Designing a nanobody against YggX

The target is YggX, an Fe(II) trafficking protein from Myxococcota, and the sequence used here may be just one domain of it.

Target sequence: MNQARVVQCIKLGEELPGIPFQPLPTEFGKLLFEKVSMQAWQMWLRESPRLINTYRVDLQTAEGRAFLENQMKIFFGFEQGDMADTAWRPPEEG

Starting nanobody sequence: QVQLVESGGGLVQAGGSLRLSCAASGSNFRILDMGWYRQAPGKQREVVATSDYMGYTKYADSVKGRFTISRDNDKNTVDLQMNNLKPEDTADYYCRALVFLDTDEIYYYWGQGTQVTVSS

The site combines a helical surface, running from Met38 to Pro49 and from Arg65 to Met72, with loops that carry Phe21, Pro23 to Thr26, Leu59 and Gln60. The binder is a 120-residue nanobody with three binding loops, CDR1, CDR2 and CDR3. Both chains are numbered sequentially, without an antibody numbering scheme.

All structures and outcomes here are computed, so every statement about binding is a prediction and not a measurement. Each candidate is made from the working design, meaning the best so far, and is compared with it.

1. What happens when Y53T puts threonine into the binder's CDR2? The candidate ranks far worse and is dropped. Tyr53 hydrogen-bonds to the target's Trp44 and lies against its Leu45, whereas the threonine version yields no reliable model of the complex. Threonine keeps a hydroxyl, but is probably too short to reach the same partner or fill the ring's space.

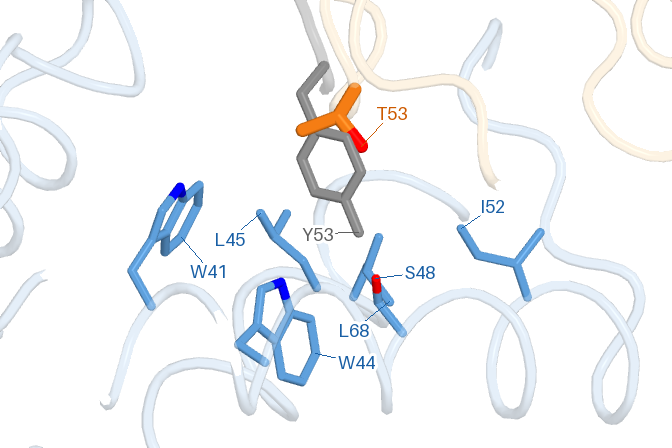
Y53T near the target's Trp41, Trp44, Leu45 and Ser48, with the old side chain gray, the new one orange and target residues blue. The close-ups each come from a single predicted structure, whose polar contacts are dashed; the text counts only contacts that most of the models share.

2. How do two leucines fare, M54L in CDR2 and F100L in CDR3? The pair is predicted to bind far worse and is set aside. The binder's Met54 rests against the target's Leu24, Arg65, Leu68, Glu69 and Met72, and its Phe100 against Gln42, Leu45 and Arg46. The candidate cannot be placed with confidence. Leucine may lack the reach for either spot, but the two effects cannot be separated.

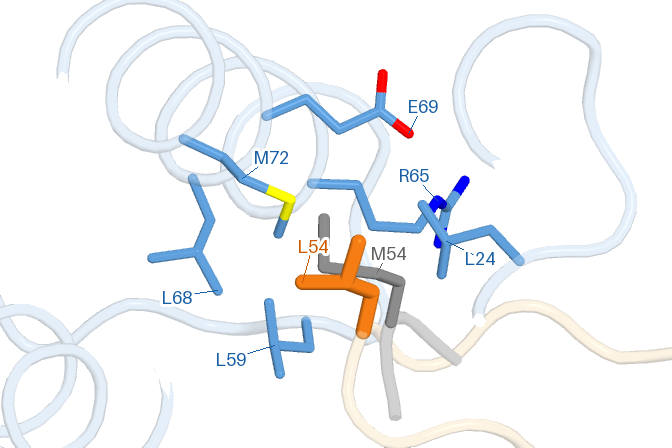
M54L among the target's Leu24, Leu59, Arg65, Leu68, Glu69 and Met72.

3. Does moving a side-chain branch in CDR3, through L98I, make a difference? The ranking is about the same, and Leu98 stays. Either side chain meets the target's Phe21, which suggests that both hydrophobic shapes suit that ring. Elsewhere, the binder's Tyr56 picks up the target's Leu24 while Phe100 slips away from Arg46.

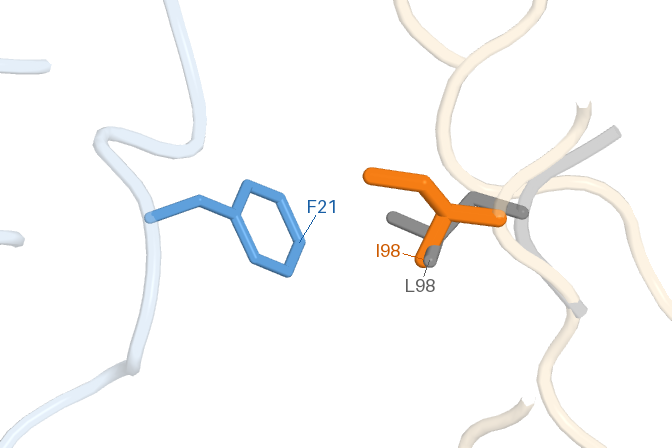
L98I beside the target's Phe21.

4. What follows from changing two CDR2 rings with Y53H and Y56F? The combination is computed to be highly unfavorable and is not kept. Originally the binder's Tyr53 engages the target's Trp44 and Leu45, and Tyr56 covers Pro25, Thr26 and Arg65. No dependable arrangement emerges for the candidate. Histidine is smaller and more polar than tyrosine, and phenylalanine lacks its hydroxyl, so either change could be responsible.

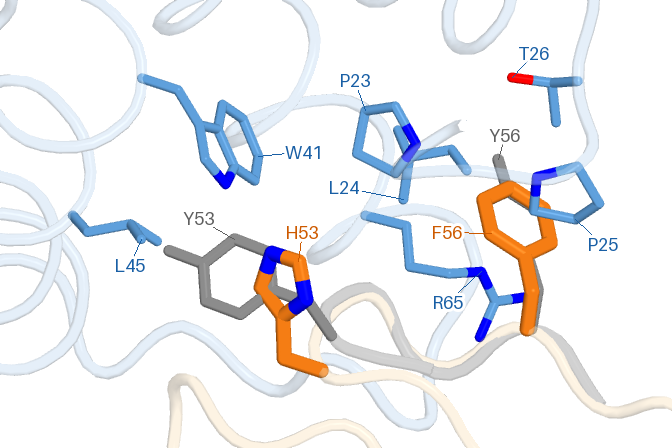
Y53H and Y56F laid onto the earlier design's pose, near the target's Pro23 to Thr26, Trp41, Leu45 and Arg65.

5. How does R30D in CDR1 work together with G55Y in CDR2? This candidate is predicted to bind better and becomes the working design. The binder's Arg30 lies against the target's Pro49, which Asp30 only brushes. Gly55 hardly reaches the target's Leu59 and Arg65, but Tyr55 settles onto Leu59 and Gln60, and Tyr53 adds a contact with Leu24. A ring covering previously little-used surface is a plausible source of the gain, though the charge reversal at position 30 may also contribute.

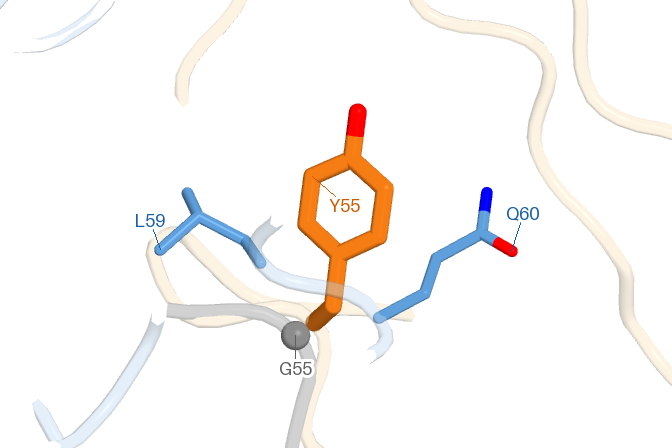
G55Y beside the target's Leu59 and Gln60.

6. What comes of pairing D30L in CDR1 with F100M in CDR3? The candidate ranks worse, so neither is retained. Leu30 makes hydrophobic contact with the target's Leu45 and Pro49, where Asp30 scarcely touches. Met100 keeps the target's Leu45 and Arg46 but gives up Gln42. The binder's Tyr53 also loses Leu24, and its Ile106 loses Met38. These losses may outweigh the new packing, although neither replacement can be blamed individually.

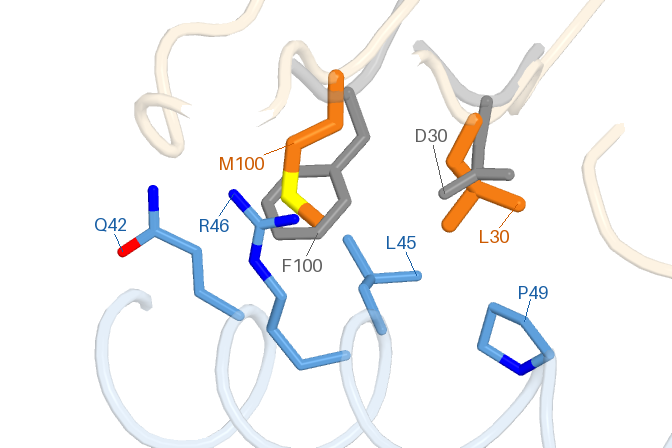
F100M and D30L with the target's Gln42, Leu45, Arg46 and Pro49.

7. What is the effect of trimming a CDR2 side chain with D52A? The replacement is computed to be unfavorable, and Asp52 remains. The aspartate only grazes the target's Leu24 and Pro25, and alanine makes no lasting contact, while the binder's Tyr56 gains Leu24. Such small shifts explain little. The carboxylate may help through its charge or by supporting the loop's shape.

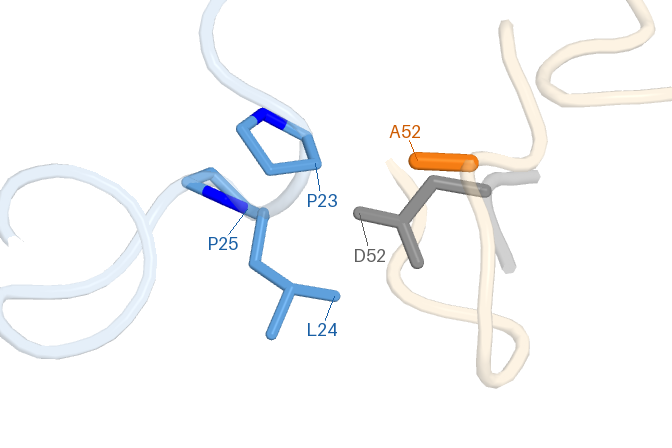
D52A near the target's Pro23, Leu24 and Pro25.

8. How does the branched side chain of F100I serve in CDR3? It is predicted to bind far worse, and the working design stands. Ile100 still meets the target's Gln42 and Leu45 but, unlike Phe100, misses Arg46. The binder's Tyr53 loses Leu24 as well. A flat ring probably spans this stretch of helix in a way that the shorter isoleucine cannot.

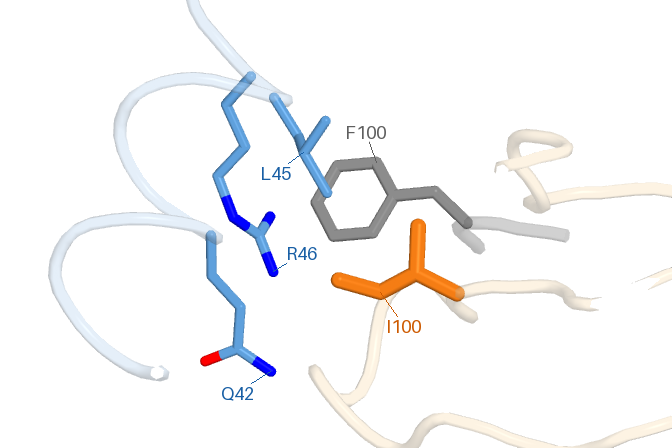
F100I against the target's Gln42, Leu45 and Arg46.

9. What does removing a CDR2 hydroxyl with Y53F do? The candidate ranks far worse and is discarded. In the working design, Tyr53 nestles among the target's Leu24, Trp41, Trp44 and Leu45 and hydrogen-bonds to Trp44 and Ser48. Phe53 keeps only Trp41, although the binder's Tyr56 gains Leu24. The hydroxyl appears to hold the ring in place, so that losing it costs packing as well as hydrogen bonds.

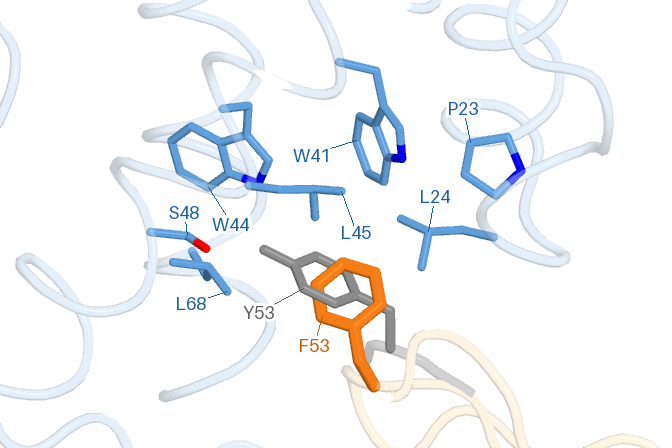
Y53F with the target's Leu24, Trp41, Trp44, Leu45 and Ser48.

10. And the same change further along CDR2, Y56F on its own? It is computed to be strongly unfavorable, so Tyr56 stays. Both rings lie on the target's Pro25, Thr26 and Arg65, and the contacts therefore do not explain the drop. The hydroxyl seems to matter, perhaps by suiting the partly polar surroundings. This replacement could have been enough to set back candidate 4.

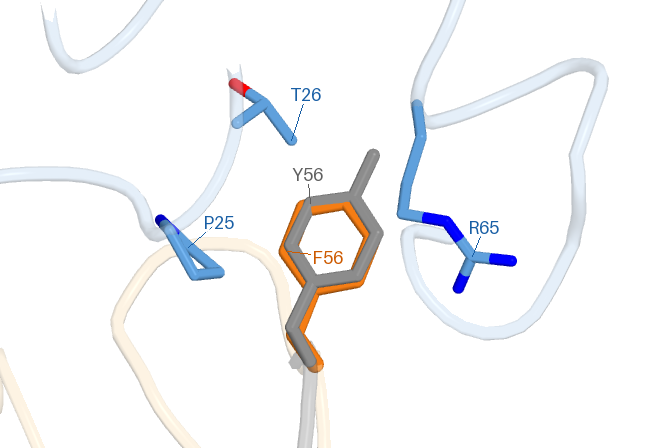
Y56F against the target's Pro25, Thr26 and Arg65.

11. How does D52N, which swaps an acid for an amide in CDR2, compare? The candidate is predicted to bind worse and is not adopted. Where Asp52 just skims the target's Leu24 and Pro25, Asn52 hydrogen-bonds to the backbone of Pro23. The binder's Leu32 gains Phe21, and its Tyr56 gains Leu24 and a hydrogen bond to Glu69, while Tyr53 loses Leu24. Added contacts clearly do not guarantee a better ranking. Alanine and asparagine both remove the negative charge, which may be what counts here.

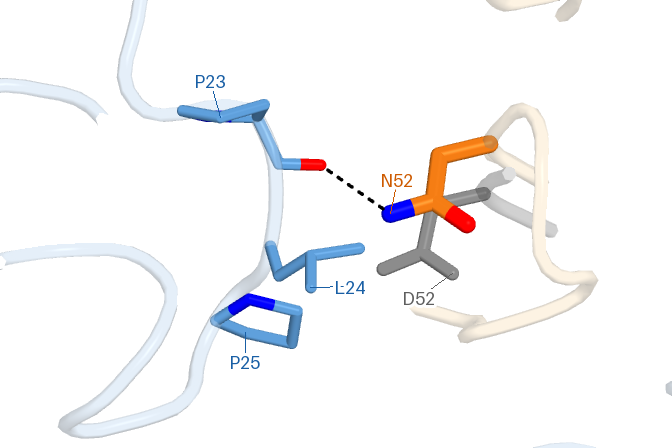
D52N near the target's Pro23, Leu24 and Pro25.

12. What does a larger CDR2 ring bring in Y55W? The computed outcome is essentially unchanged, and Tyr55 is kept. Tryptophan rests on the target's Leu59 and Gln60 just as tyrosine does. This loop seems to accept either aromatic side chain, with no evident reward for extra bulk.

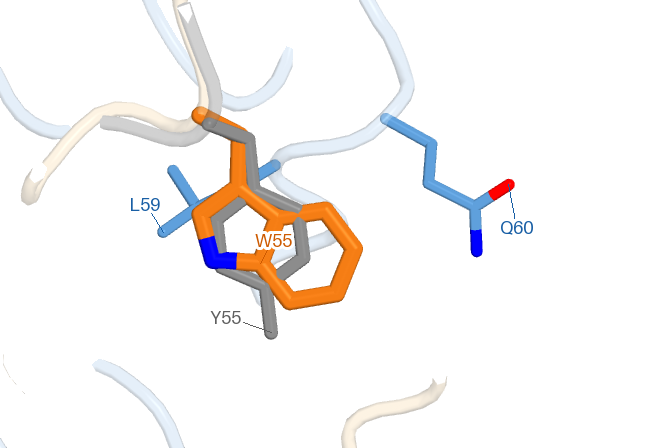
Y55W beside the target's Leu59 and Gln60.

13. How does the design respond to D33S in CDR1? The candidate ranks better and takes over as the working design. Neither Asp33 nor Ser33 keeps up any contact with the target, so direct contacts cannot account for the gain. A small, neutral side chain may ease the arrangement of the binder's loops or remove an unhelpful charge near the interface.

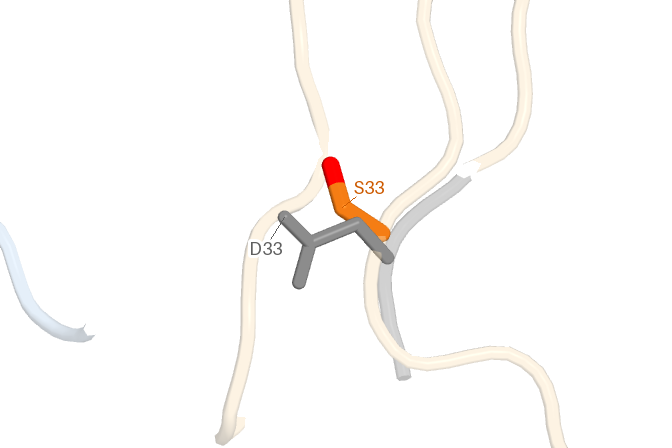
D33S, with no target residue close enough to be drawn.

14. What results from combining Y53I and Y55W in CDR2? Predicted binding is far worse, and both are left out. In the working design, Tyr53 contacts the target's Leu24, Trp41, Leu45 and Met72 and hydrogen-bonds to Trp44. Tyr55 covers Leu59 and Gln60, with a backbone hydrogen bond to Arg65. The candidate gives no trustworthy model of the complex. Since Y55W alone made little difference before Ser33 was introduced, suspicion falls on isoleucine, which has neither ring nor hydroxyl.

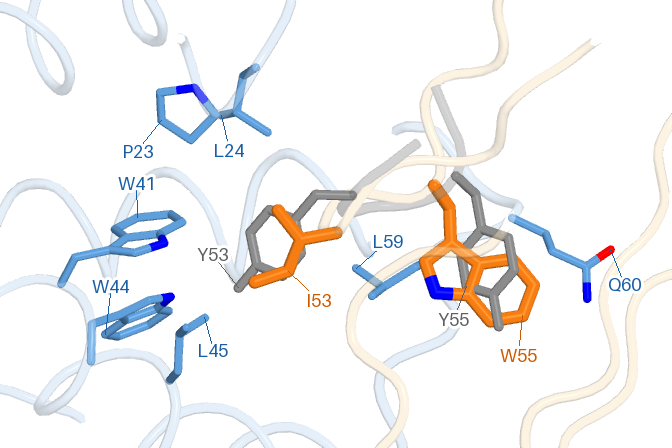
Y53I and Y55W near the target's Leu24, Trp41, Trp44, Leu45, Leu59 and Gln60.

15. What happens when F100Y and L101T add hydroxyls to CDR3? The pair ranks far worse and goes no further. Of the target's Gln42, Leu45 and Arg46, all touched by Phe100, Tyr100 retains only Leu45. Leu101 has a backbone hydrogen bond with Arg46, whereas Thr101 has no persistent contact, and the binder's Tyr53 loses Leu24. Threonine has the same backbone groups as leucine, so the lost bond suggests that the loop shifts, through either replacement or both.

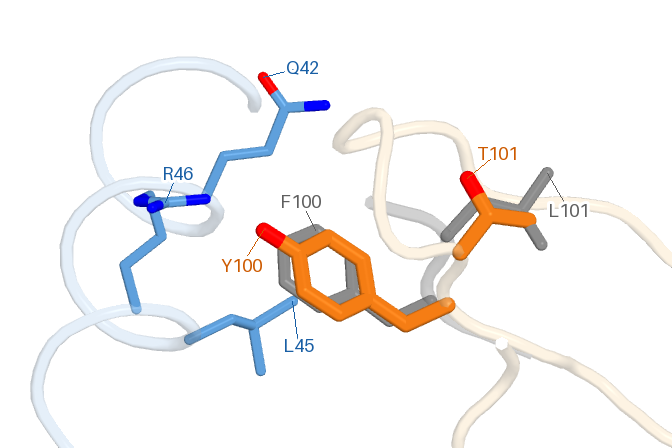
F100Y and L101T near the target's Gln42, Leu45 and Arg46.

16. How does an aromatic ring do in place of CDR2's methionine, as M54F? The replacement is computed to be favorable and joins the working design. Phe54 preserves methionine's contacts with the target's Leu24, Leu59, Arg65, Leu68 and Met72, along with the backbone hydrogen bond to Arg65. It also reaches Glu69, although the binder's Tyr53 loses Leu24. The broad, rigid ring probably fills this largely hydrophobic hollow more fully.

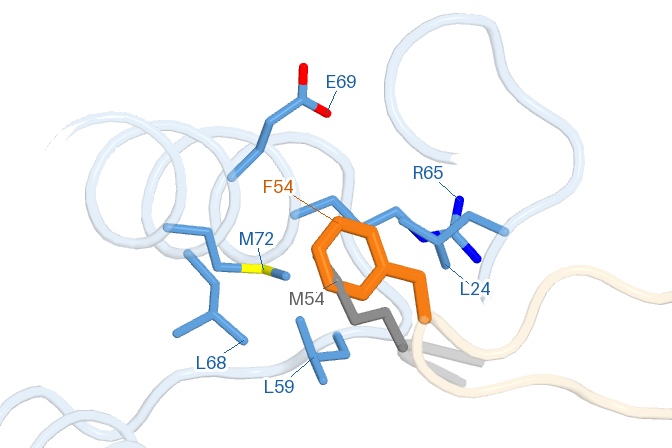
M54F among the target's Leu24, Leu59, Arg65, Leu68, Glu69 and Met72.

17. What does enlarging a CDR3 ring with F100W do? The candidate is predicted to bind far worse, and Phe100 remains. Phenylalanine lies across the target's Gln42, Leu45 and Arg46, but with tryptophan the complex cannot be modelled confidently. Every candidate with a smaller, larger or more polar residue here ranks worse, which suggests a close match of shape, though only isoleucine and tryptophan are tested alone.

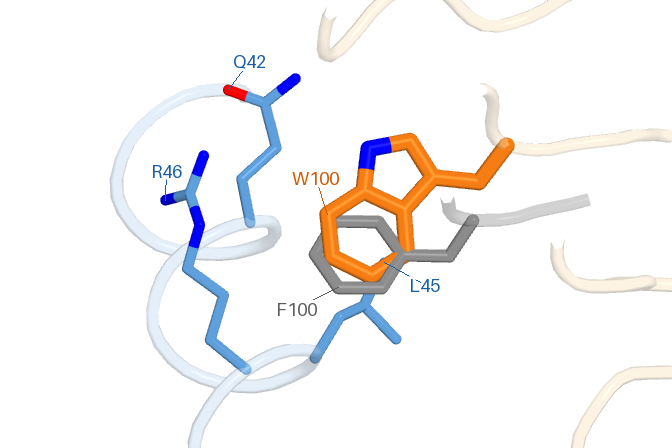
F100W near the target's Gln42, Leu45 and Arg46.

The best design overall is candidate 16, which carries R30D, D33S, M54F and G55Y. It is predicted to bind far better than the starting nanobody, and its interface is modelled with confidence.

Final nanobody sequence: QVQLVESGGGLVQAGGSLRLSCAASGSNFDILSMGWYRQAPGKQREVVATSDYFYYTKYADSVKGRFTISRDNDKNTVDLQMNNLKPEDTADYYCRALVFLDTDEIYYYWGQGTQVTVSS

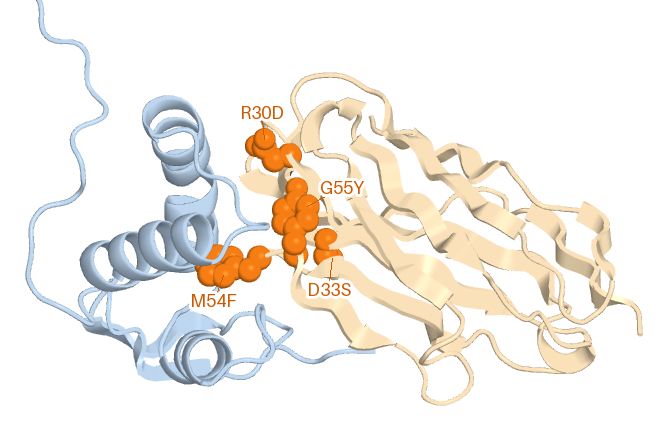
The whole final complex, with the target pale blue, the binder pale orange and the side chains that differ from the start as orange spheres.

What does this target want from a binder? The predictions favor a run of aromatic residues in CDR2. Position 53 calls for tyrosine, with its ring against the target's Trp41, Leu45 and Met72 and hydrogen bonds to Trp44 and Ser48. Phenylalanine is preferred to methionine at 54, in the hollow around the target's Leu24 and Leu68. Tyrosine and tryptophan serve about equally at 55, over Leu59 and Gln60, while 56 favors tyrosine against Pro25, Thr26 and Arg65.

In CDR3, the predictions favor Phe100 across the target's Gln42, Leu45 and Arg46, with leucine or isoleucine at 98 against Phe21. The final model also has backbone hydrogen bonds from the binder's Leu101 and Asp102 to Arg46, and its Asp104 forms a salt bridge with Arg46 and a backbone hydrogen bond with Gln42. The binder's Leu32 and Ile106 add packing on Leu45 and Met38, respectively. These supporting residues are not tested individually.

Away from the main contacts, serine is favored over aspartate at binder position 33, and aspartate over alanine or asparagine at 52. The predictions argue against removing the hydroxyl of Tyr53 or Tyr56, changing the size or shape of Phe100, or neutralizing Asp52.